The target was a MoaD/ThiS family protein from Candidatus Bathyarchaeota archaeon.

Target sequence: MENLKVTVRFYASLRERLGVKKVNLQLEEGSSFTSAMEKLAETLGNKADAIFDKLKIKDSVMVSVNNNLVKPSDLTELKLKDGDVIDIMPLPSGG

Starting nanobody sequence: EVQLLESGGGLVQPGGSLRLSCAASGFTFSNHLMSWVRQAPGKGPEWVSGITGSGRYTYYADSVKGRFTISRDNSKNTLYLQMNSLRAEDTAVYYCARGPPLIGGLLDSFPYRGQGTLVTVSS

Backbone model:
Amino acid sequence: MENLKVTVRFYASLRERLGVKKVNLQLEEGSSFTSAMEKLAETLGNKADAIFDKLKIKDSVMVSVNNNLVKPSDLTELKLKDGDVIDIMPLPSGG
Amino acid sequence: EVQLLESGGGLVQPGGSLRLSCAASGFTFSNHLMSWVRQAPGKGPEWVSGITGSGRYTYYADSVKGRFTISRDNSKNTLYLQMNSLRAEDTAVYYCARGPPLIGGLLDSFPYRGQGTLVTVSS
């Protein structure tokens, strides 16, 4: 049923705000990046506002999948595989 | 196959209340964050509210906060939107959708959504 293990890692100020450096997600086979973000919101609970604004990924964060930096619009239908790593980090401000 | 069917729309006077329902099938309902999205005549879609799979965490657009309450009954595979203190600007087709807005803005951000139910708020 939930055959995919995906790791989400947080960096810099996000790590401090969330109080964790990573979370492990168990997802159904065939799950997309969107499904991972659904599960992440459940896992983070009230702290999800570090990454989401009204469940939209904030413009102030960057997302990579397996070390490839990807725009959120390119990620929504991306299918995930067992062992995939999602990194979430703040964008440099002002710069 | 994911299926979502909204019901409960209708004509109501300003200040009135309605409760929308959405029957879900074809997926494990309790595993998915659910959203309500609305589209007023001649306008783009607007995300209204979301609720995590467990039902523990809820989210609202500023335009409806304090007036609308999202809920779910995972034993009945049903999503609800209780709408109180309705205003003319709440007139729209309301869609039940699976997932968060993530990228915002468009109905294509919600590939899994129903056909919608019309809510008309008019004197």

All structures and outcomes were computed rather than measured, and real binding may differ.

## Mutant 1: position 103

Substituting I to T at position 103, in CDR3, was predicted to diminish binding sharply. In the starting design, which remained the parent, I103 lay against the target's P72, S73 and T76. The mutant could not be placed reliably on the target, suggesting that threonine was too small or too polar for this patch.

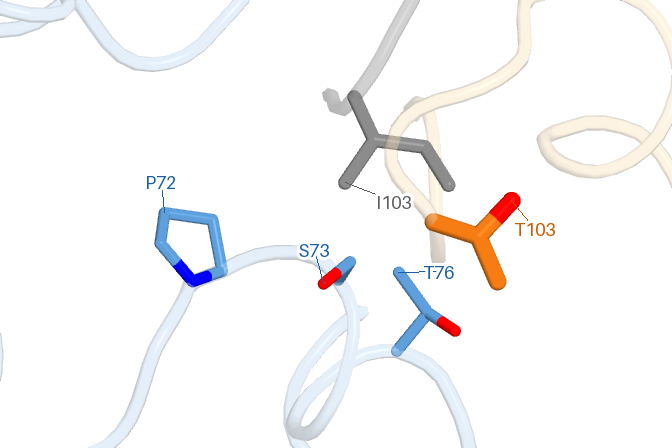
I to T at position 103, overlaid on the parent's pose, with the old side chain gray, the new one orange and target residues P72, S73 and T76 blue. Each close-up shows one of several predicted models, with close polar atoms joined by dashes; some don't hold up in repeat predictions, and the text doesn't count them.

## Mutant 2: position 57

With Y to D at position 57, in CDR2, the mutant ranked far lower than the parent and was dropped. Y57 had rested on the target's G45, whereas aspartate gave no dependable complex. Glycine leaves the backbone exposed, and a flat ring probably covered it better than a short, charged group could.

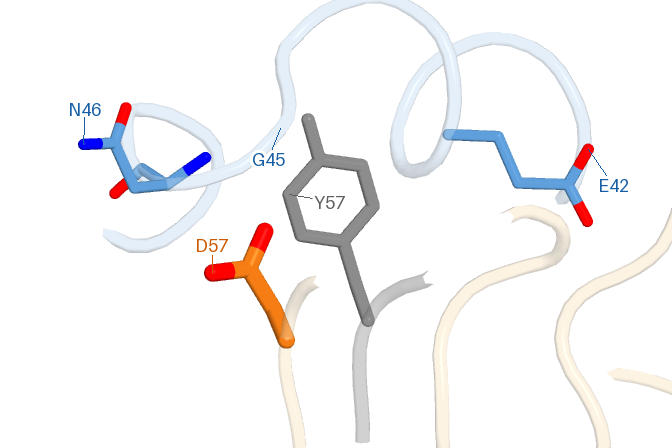
Y to D at position 57, with target residues E42, G45 and N46.

## Mutant 3: position 28

The CDR1 substitution T to S at position 28 was predicted to be tolerated, ranking about level with the parent. Both residues only grazed the target's E28, so threonine's extra methyl group apparently mattered little. The parent kept T28.

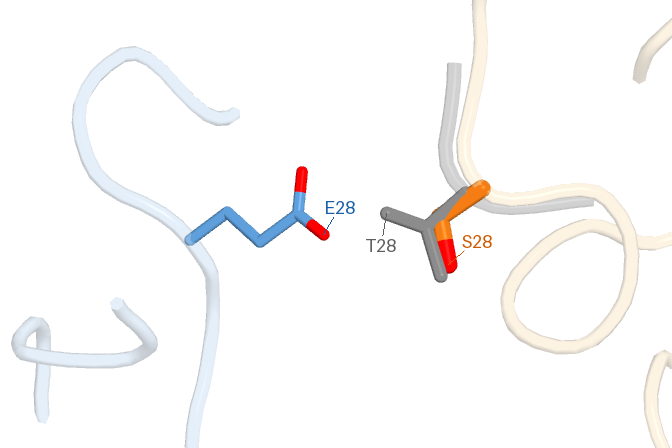
T to S at position 28, with target residue E28.

## Mutant 4: position 101

A mutant with P to M at position 101, in CDR3, scored far below the parent and was set aside. Proline had nestled against the target's L55 and K56; with methionine, the binding mode was uncertain. Proline's ring restricts the backbone and may have held the loop in a suitable shape.

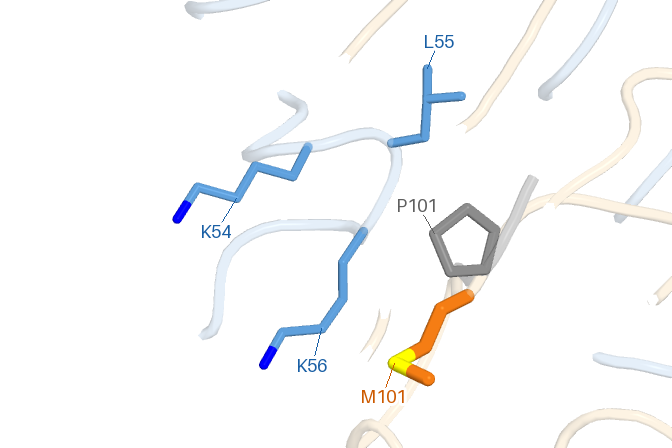
P to M at position 101, with target residues K54, L55 and K56.

## Mutant 5: position 53

Changing G to Y at position 53, in CDR2, was predicted to be severely damaging, so glycine stayed. Its backbone had formed a hydrogen bond to the target's E42, but no convincing complex emerged with tyrosine. A bulky ring may have prevented this close approach.

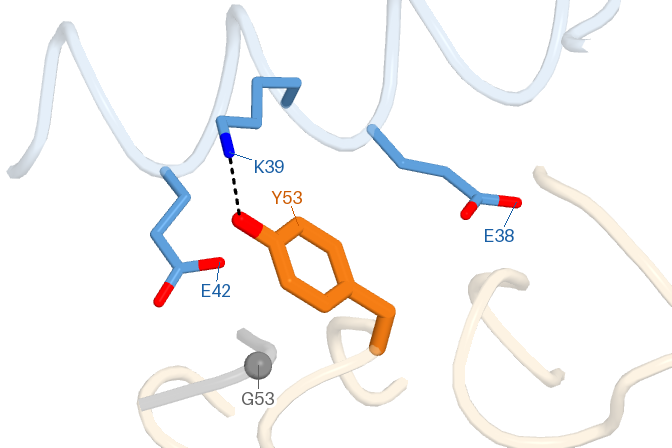
G to Y at position 53, with target residues E38, K39 and E42.

## Mutant 6: position 52

The mutant carrying T to N at position 52, in CDR2, was expected to be a much weaker binder and was not kept. T52 had both touched and hydrogen-bonded to the target's E42. Asparagine can also donate hydrogen bonds, yet it left the nanobody's placement uncertain, so threonine's shape and reach probably mattered.

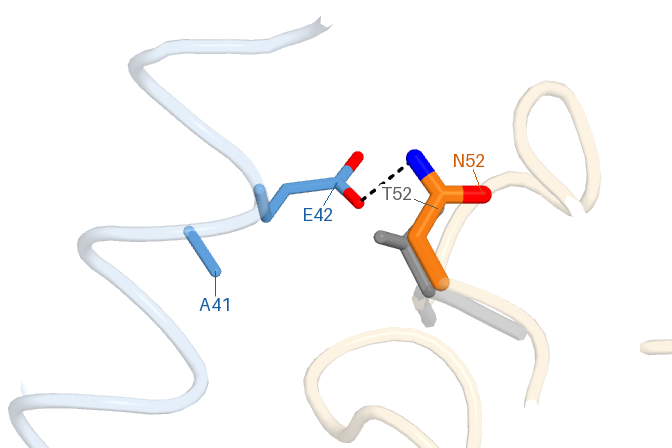
T to N at position 52, with target residues A41 and E42.

## Mutant 7: position 104

Substituting G to D at position 104, in CDR3, was predicted to diminish binding greatly, and glycine was retained. G104 had only brushed the target's K56. Despite that nearby positive charge, aspartate produced no reliable complex. So slight a contact did not explain the loss, though the loop may have needed glycine's backbone freedom.

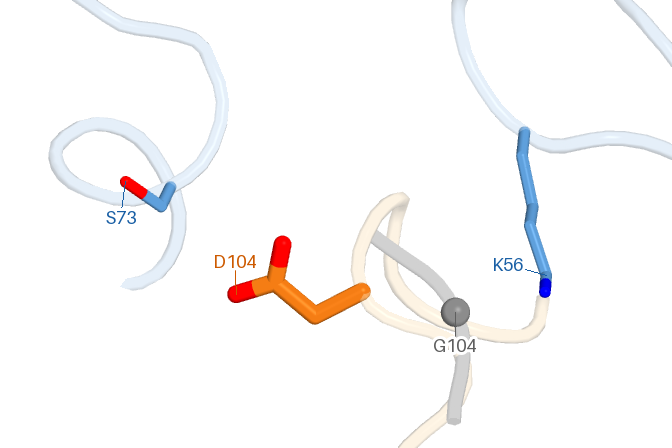
G to D at position 104, with target residues K56 and S73.

## Mutant 8: position 52

With T to H at position 52, the nanobody ranked far lower, leaving the parent unchanged. Threonine's close, hydrogen-bonded fit to the target's E42 gave way to an unresolved binding mode. Histidine, like asparagine, is polar but larger, which supported the inference that a compact hydroxyl side chain suited this site.

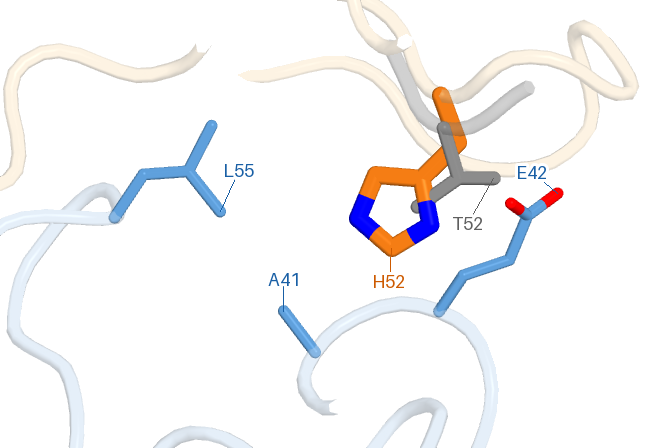
T to H at position 52, with target residues A41, E42 and L55.

## Mutant 9: position 100

The CDR3 substitution P to M at position 100 was predicted to boost binding, and this mutant became the parent. Proline had touched the target's T34 and E38. Methionine left T34, kept E38 and reached the hydrophobic M37, F52 and L55. Burying its flexible, nonpolar side chain apparently outweighed the loss of hydrogen bonds to E38 from the binder's H32 and the backbone of L33.

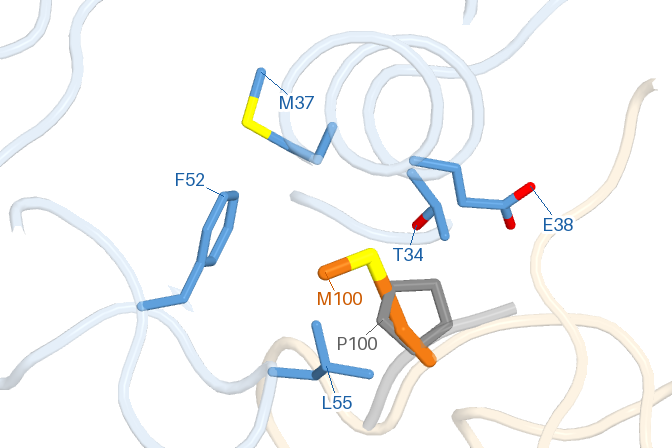
P to M at position 100, with target residues T34, M37, E38, F52 and L55.

## Mutant 10: position 54

A mutant with S to Y at position 54, in CDR2, scored far below the new parent and was discarded. Tyrosine leaned on the target's E42 and kept the backbone hydrogen bond to it, but serine's side-chain bond vanished. The binder's T52 also lost its bond to E42, and Y57 lost contact with the target's N46.

In exchange, the binder's N31 settled against the target's E28, and L33 recovered its backbone bond to E38. These gains apparently could not offset the disrupted network around E42.

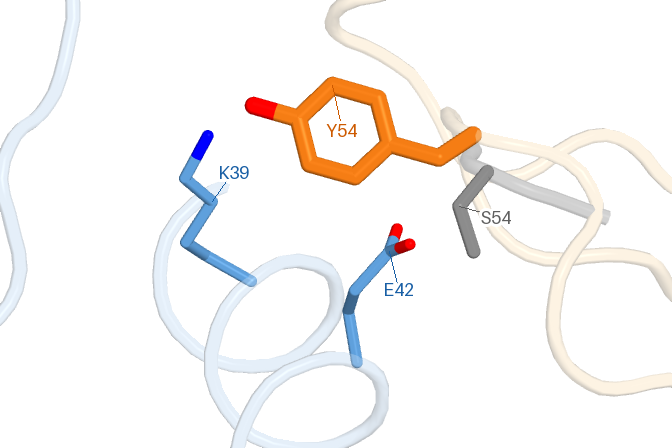
S to Y at position 54, with target residues K39 and E42.

## Mutant 11: position 101

Changing P to I at position 101 was predicted to be highly damaging, so proline remained. It had lain against the target's L55 and K56, whereas isoleucine gave no trustworthy arrangement. As with methionine, hydrophobicity alone seemed unable to replace proline's geometry.

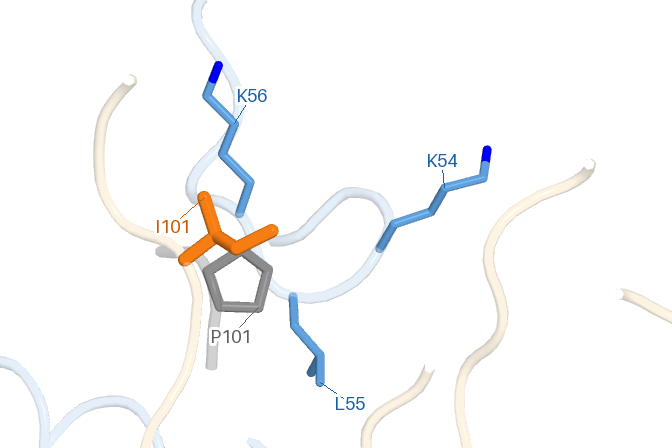
P to I at position 101, with target residues K54, L55 and K56.

## Mutant 12: position 103

With I to W at position 103, the mutant ranked higher than the parent and replaced it. In that parent, isoleucine had touched the target's P72 and L75. Tryptophan kept these and added F33, I57 and V70, while the binder's L33 regained its backbone hydrogen bond to the target's E38. The broad indole ring probably filled this hydrophobic patch more fully, consistent with the poor result for small, polar threonine.

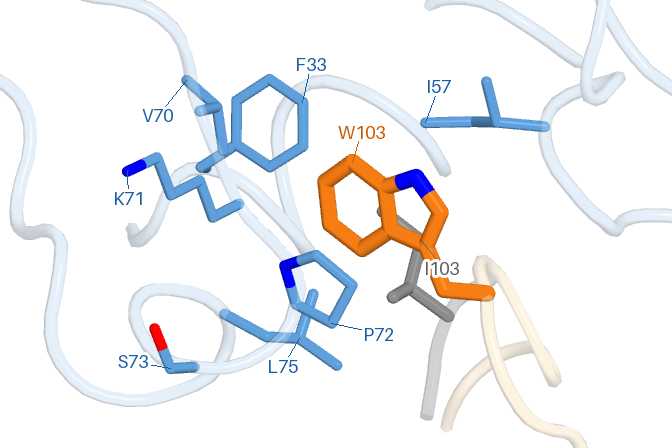
I to W at position 103, with target residues including F33, I57, V70, P72 and L75.

## Mutant 13: position 33

Substituting L to V at position 33, in CDR1, was predicted to be advantageous and was carried forward. Valine preserved the packing and backbone hydrogen bond with the target's E38 but no longer reached L55.

Elsewhere, the binder's T28 gained a hydrogen bond to the target's E28, while H32 and Y59 came to rest on the target's E38 and K54, respectively. The binder's W47 lost contact with L55, and W103 with V70. The shorter side chain may have let the surrounding interface settle more favorably.

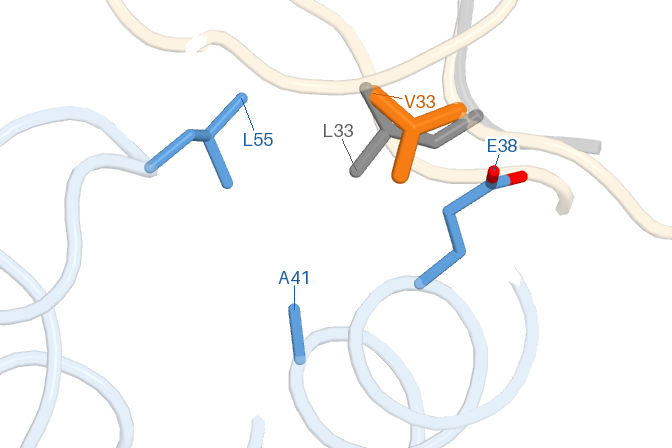
L to V at position 33, with target residues E38, A41 and L55.

## Mutant 14: position 59

The mutant carrying Y to G at position 59, in CDR2, was expected to be a far weaker binder and was dropped. Y59 had covered the target's K54 and L55, and without it no reliable complex was found. Glycine removed that packing surface and may also have loosened the backbone.

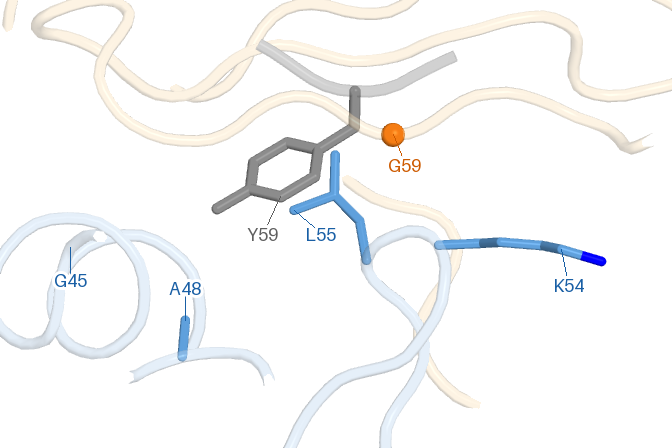
Y to G at position 59, with target residues G45, A48, K54 and L55.

## Mutant 15: position 100

With M to F at position 100, the nanobody scored far below the parent, which kept methionine. M100 had fitted among the target's M37, E38, F52 and L55, but phenylalanine left the binding mode in doubt. Although also hydrophobic, its rigid ring probably could not follow the same path as a slender, flexible chain.

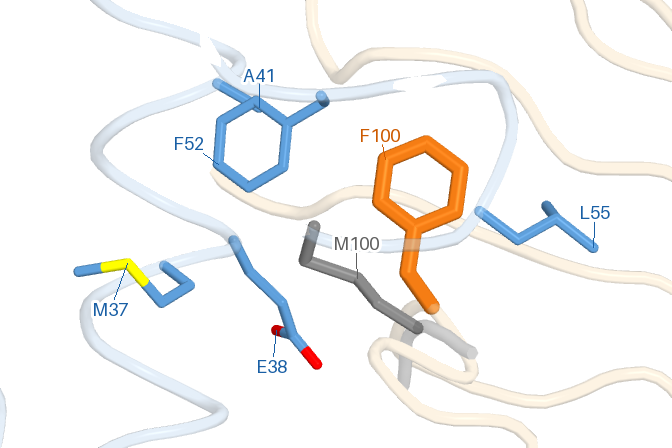
M to F at position 100, with target residues M37, E38, A41, F52 and L55.

## Mutant 16: position 100

Changing M to K at position 100 was predicted to diminish binding steeply and was not adopted. Lysine is similarly long and flexible, yet the mutant could not be positioned with confidence. Burying a charge among the target's M37, F52 and L55 probably cost more than any attraction to E38 could repay.

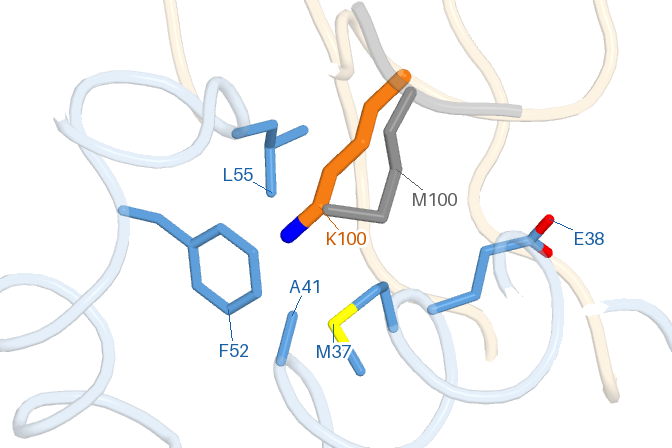
M to K at position 100, overlaid on the parent's pose, with target residues M37, E38, A41, F52 and L55.

## Mutant 17: position 101

The substitution P to M at position 101, now made in the parent carrying V33, M100 and W103, ranked lower and was not kept. Methionine still touched the target's K56 but traded packing on L55 for a hydrogen bond between their backbones, while the binder's L102 lost its own such bond to L55. The binder's Y60 gained a backbone hydrogen bond to the target's K54, and W103 reached V63. The penalty was milder than in the starting design, but again suggested that proline organized the loop.

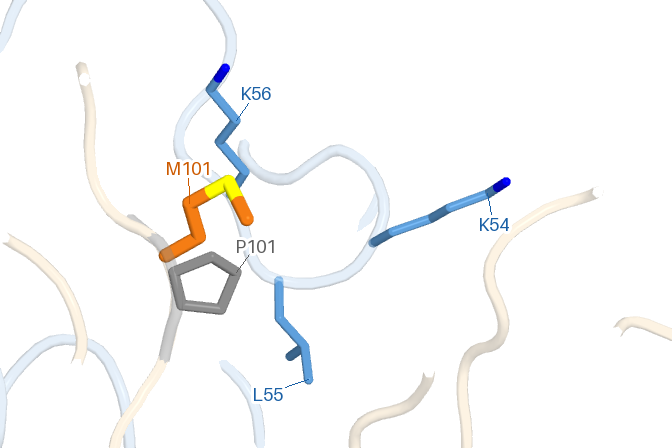
P to M at position 101, with target residues K54, L55 and K56.

## What the predictions favored

The best design ranked far higher than the start. It combined L to V at position 33, P to M at position 100 and I to W at position 103.

Final sequence: EVQLLESGGGLVQPGGSLRLSCAASGFTFSNHVMSWVRQAPGKGPEWVSGITGSGRYTYYADSVKGRFTISRDNSKNTLYLQMNSLRAEDTAVYYCARGMPLWGGLLDSFPYRGQGTLVTVSS

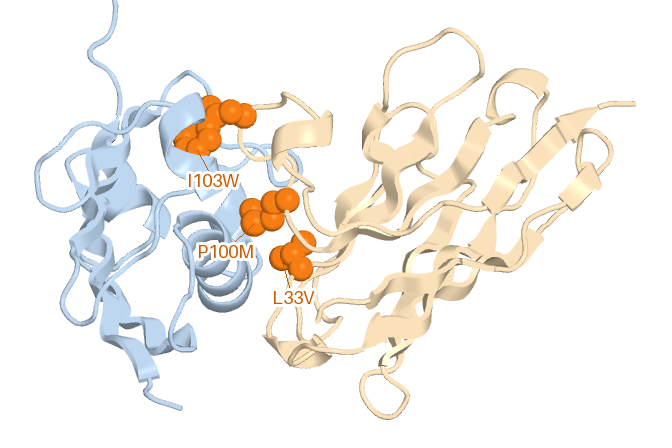
The final complex, with the target pale blue, the binder pale orange and side chains that differ from the start shown as orange spheres.

In CDR3, the predictions favored nonpolar side chains of particular shapes: flexible M100 against the target's M37, F52 and L55, and broad W103 against F33, I57, P72 and L75. Between them, P101 probably positioned L102, whose backbone paired with the target's L55 and I57.

The target's acidic residues were met by hydrogen bonds, with the binder's T28 and N31 engaging E28, H32 and the backbone of compact V33 engaging E38, and small T52, G53 and S54 gathering around E42. The binder's aromatic Y57 covered the target's G45, and Y59 covered K54 and L55. In the framework, W47 touched K54 and D62 formed a salt bridge with it, though neither was varied.

The predictions disfavored larger residues at binder positions 52 to 54, loss of the rings at 57 and 59, phenylalanine or lysine at 100, replacement of P101, a small polar residue at 103 and aspartate at 104.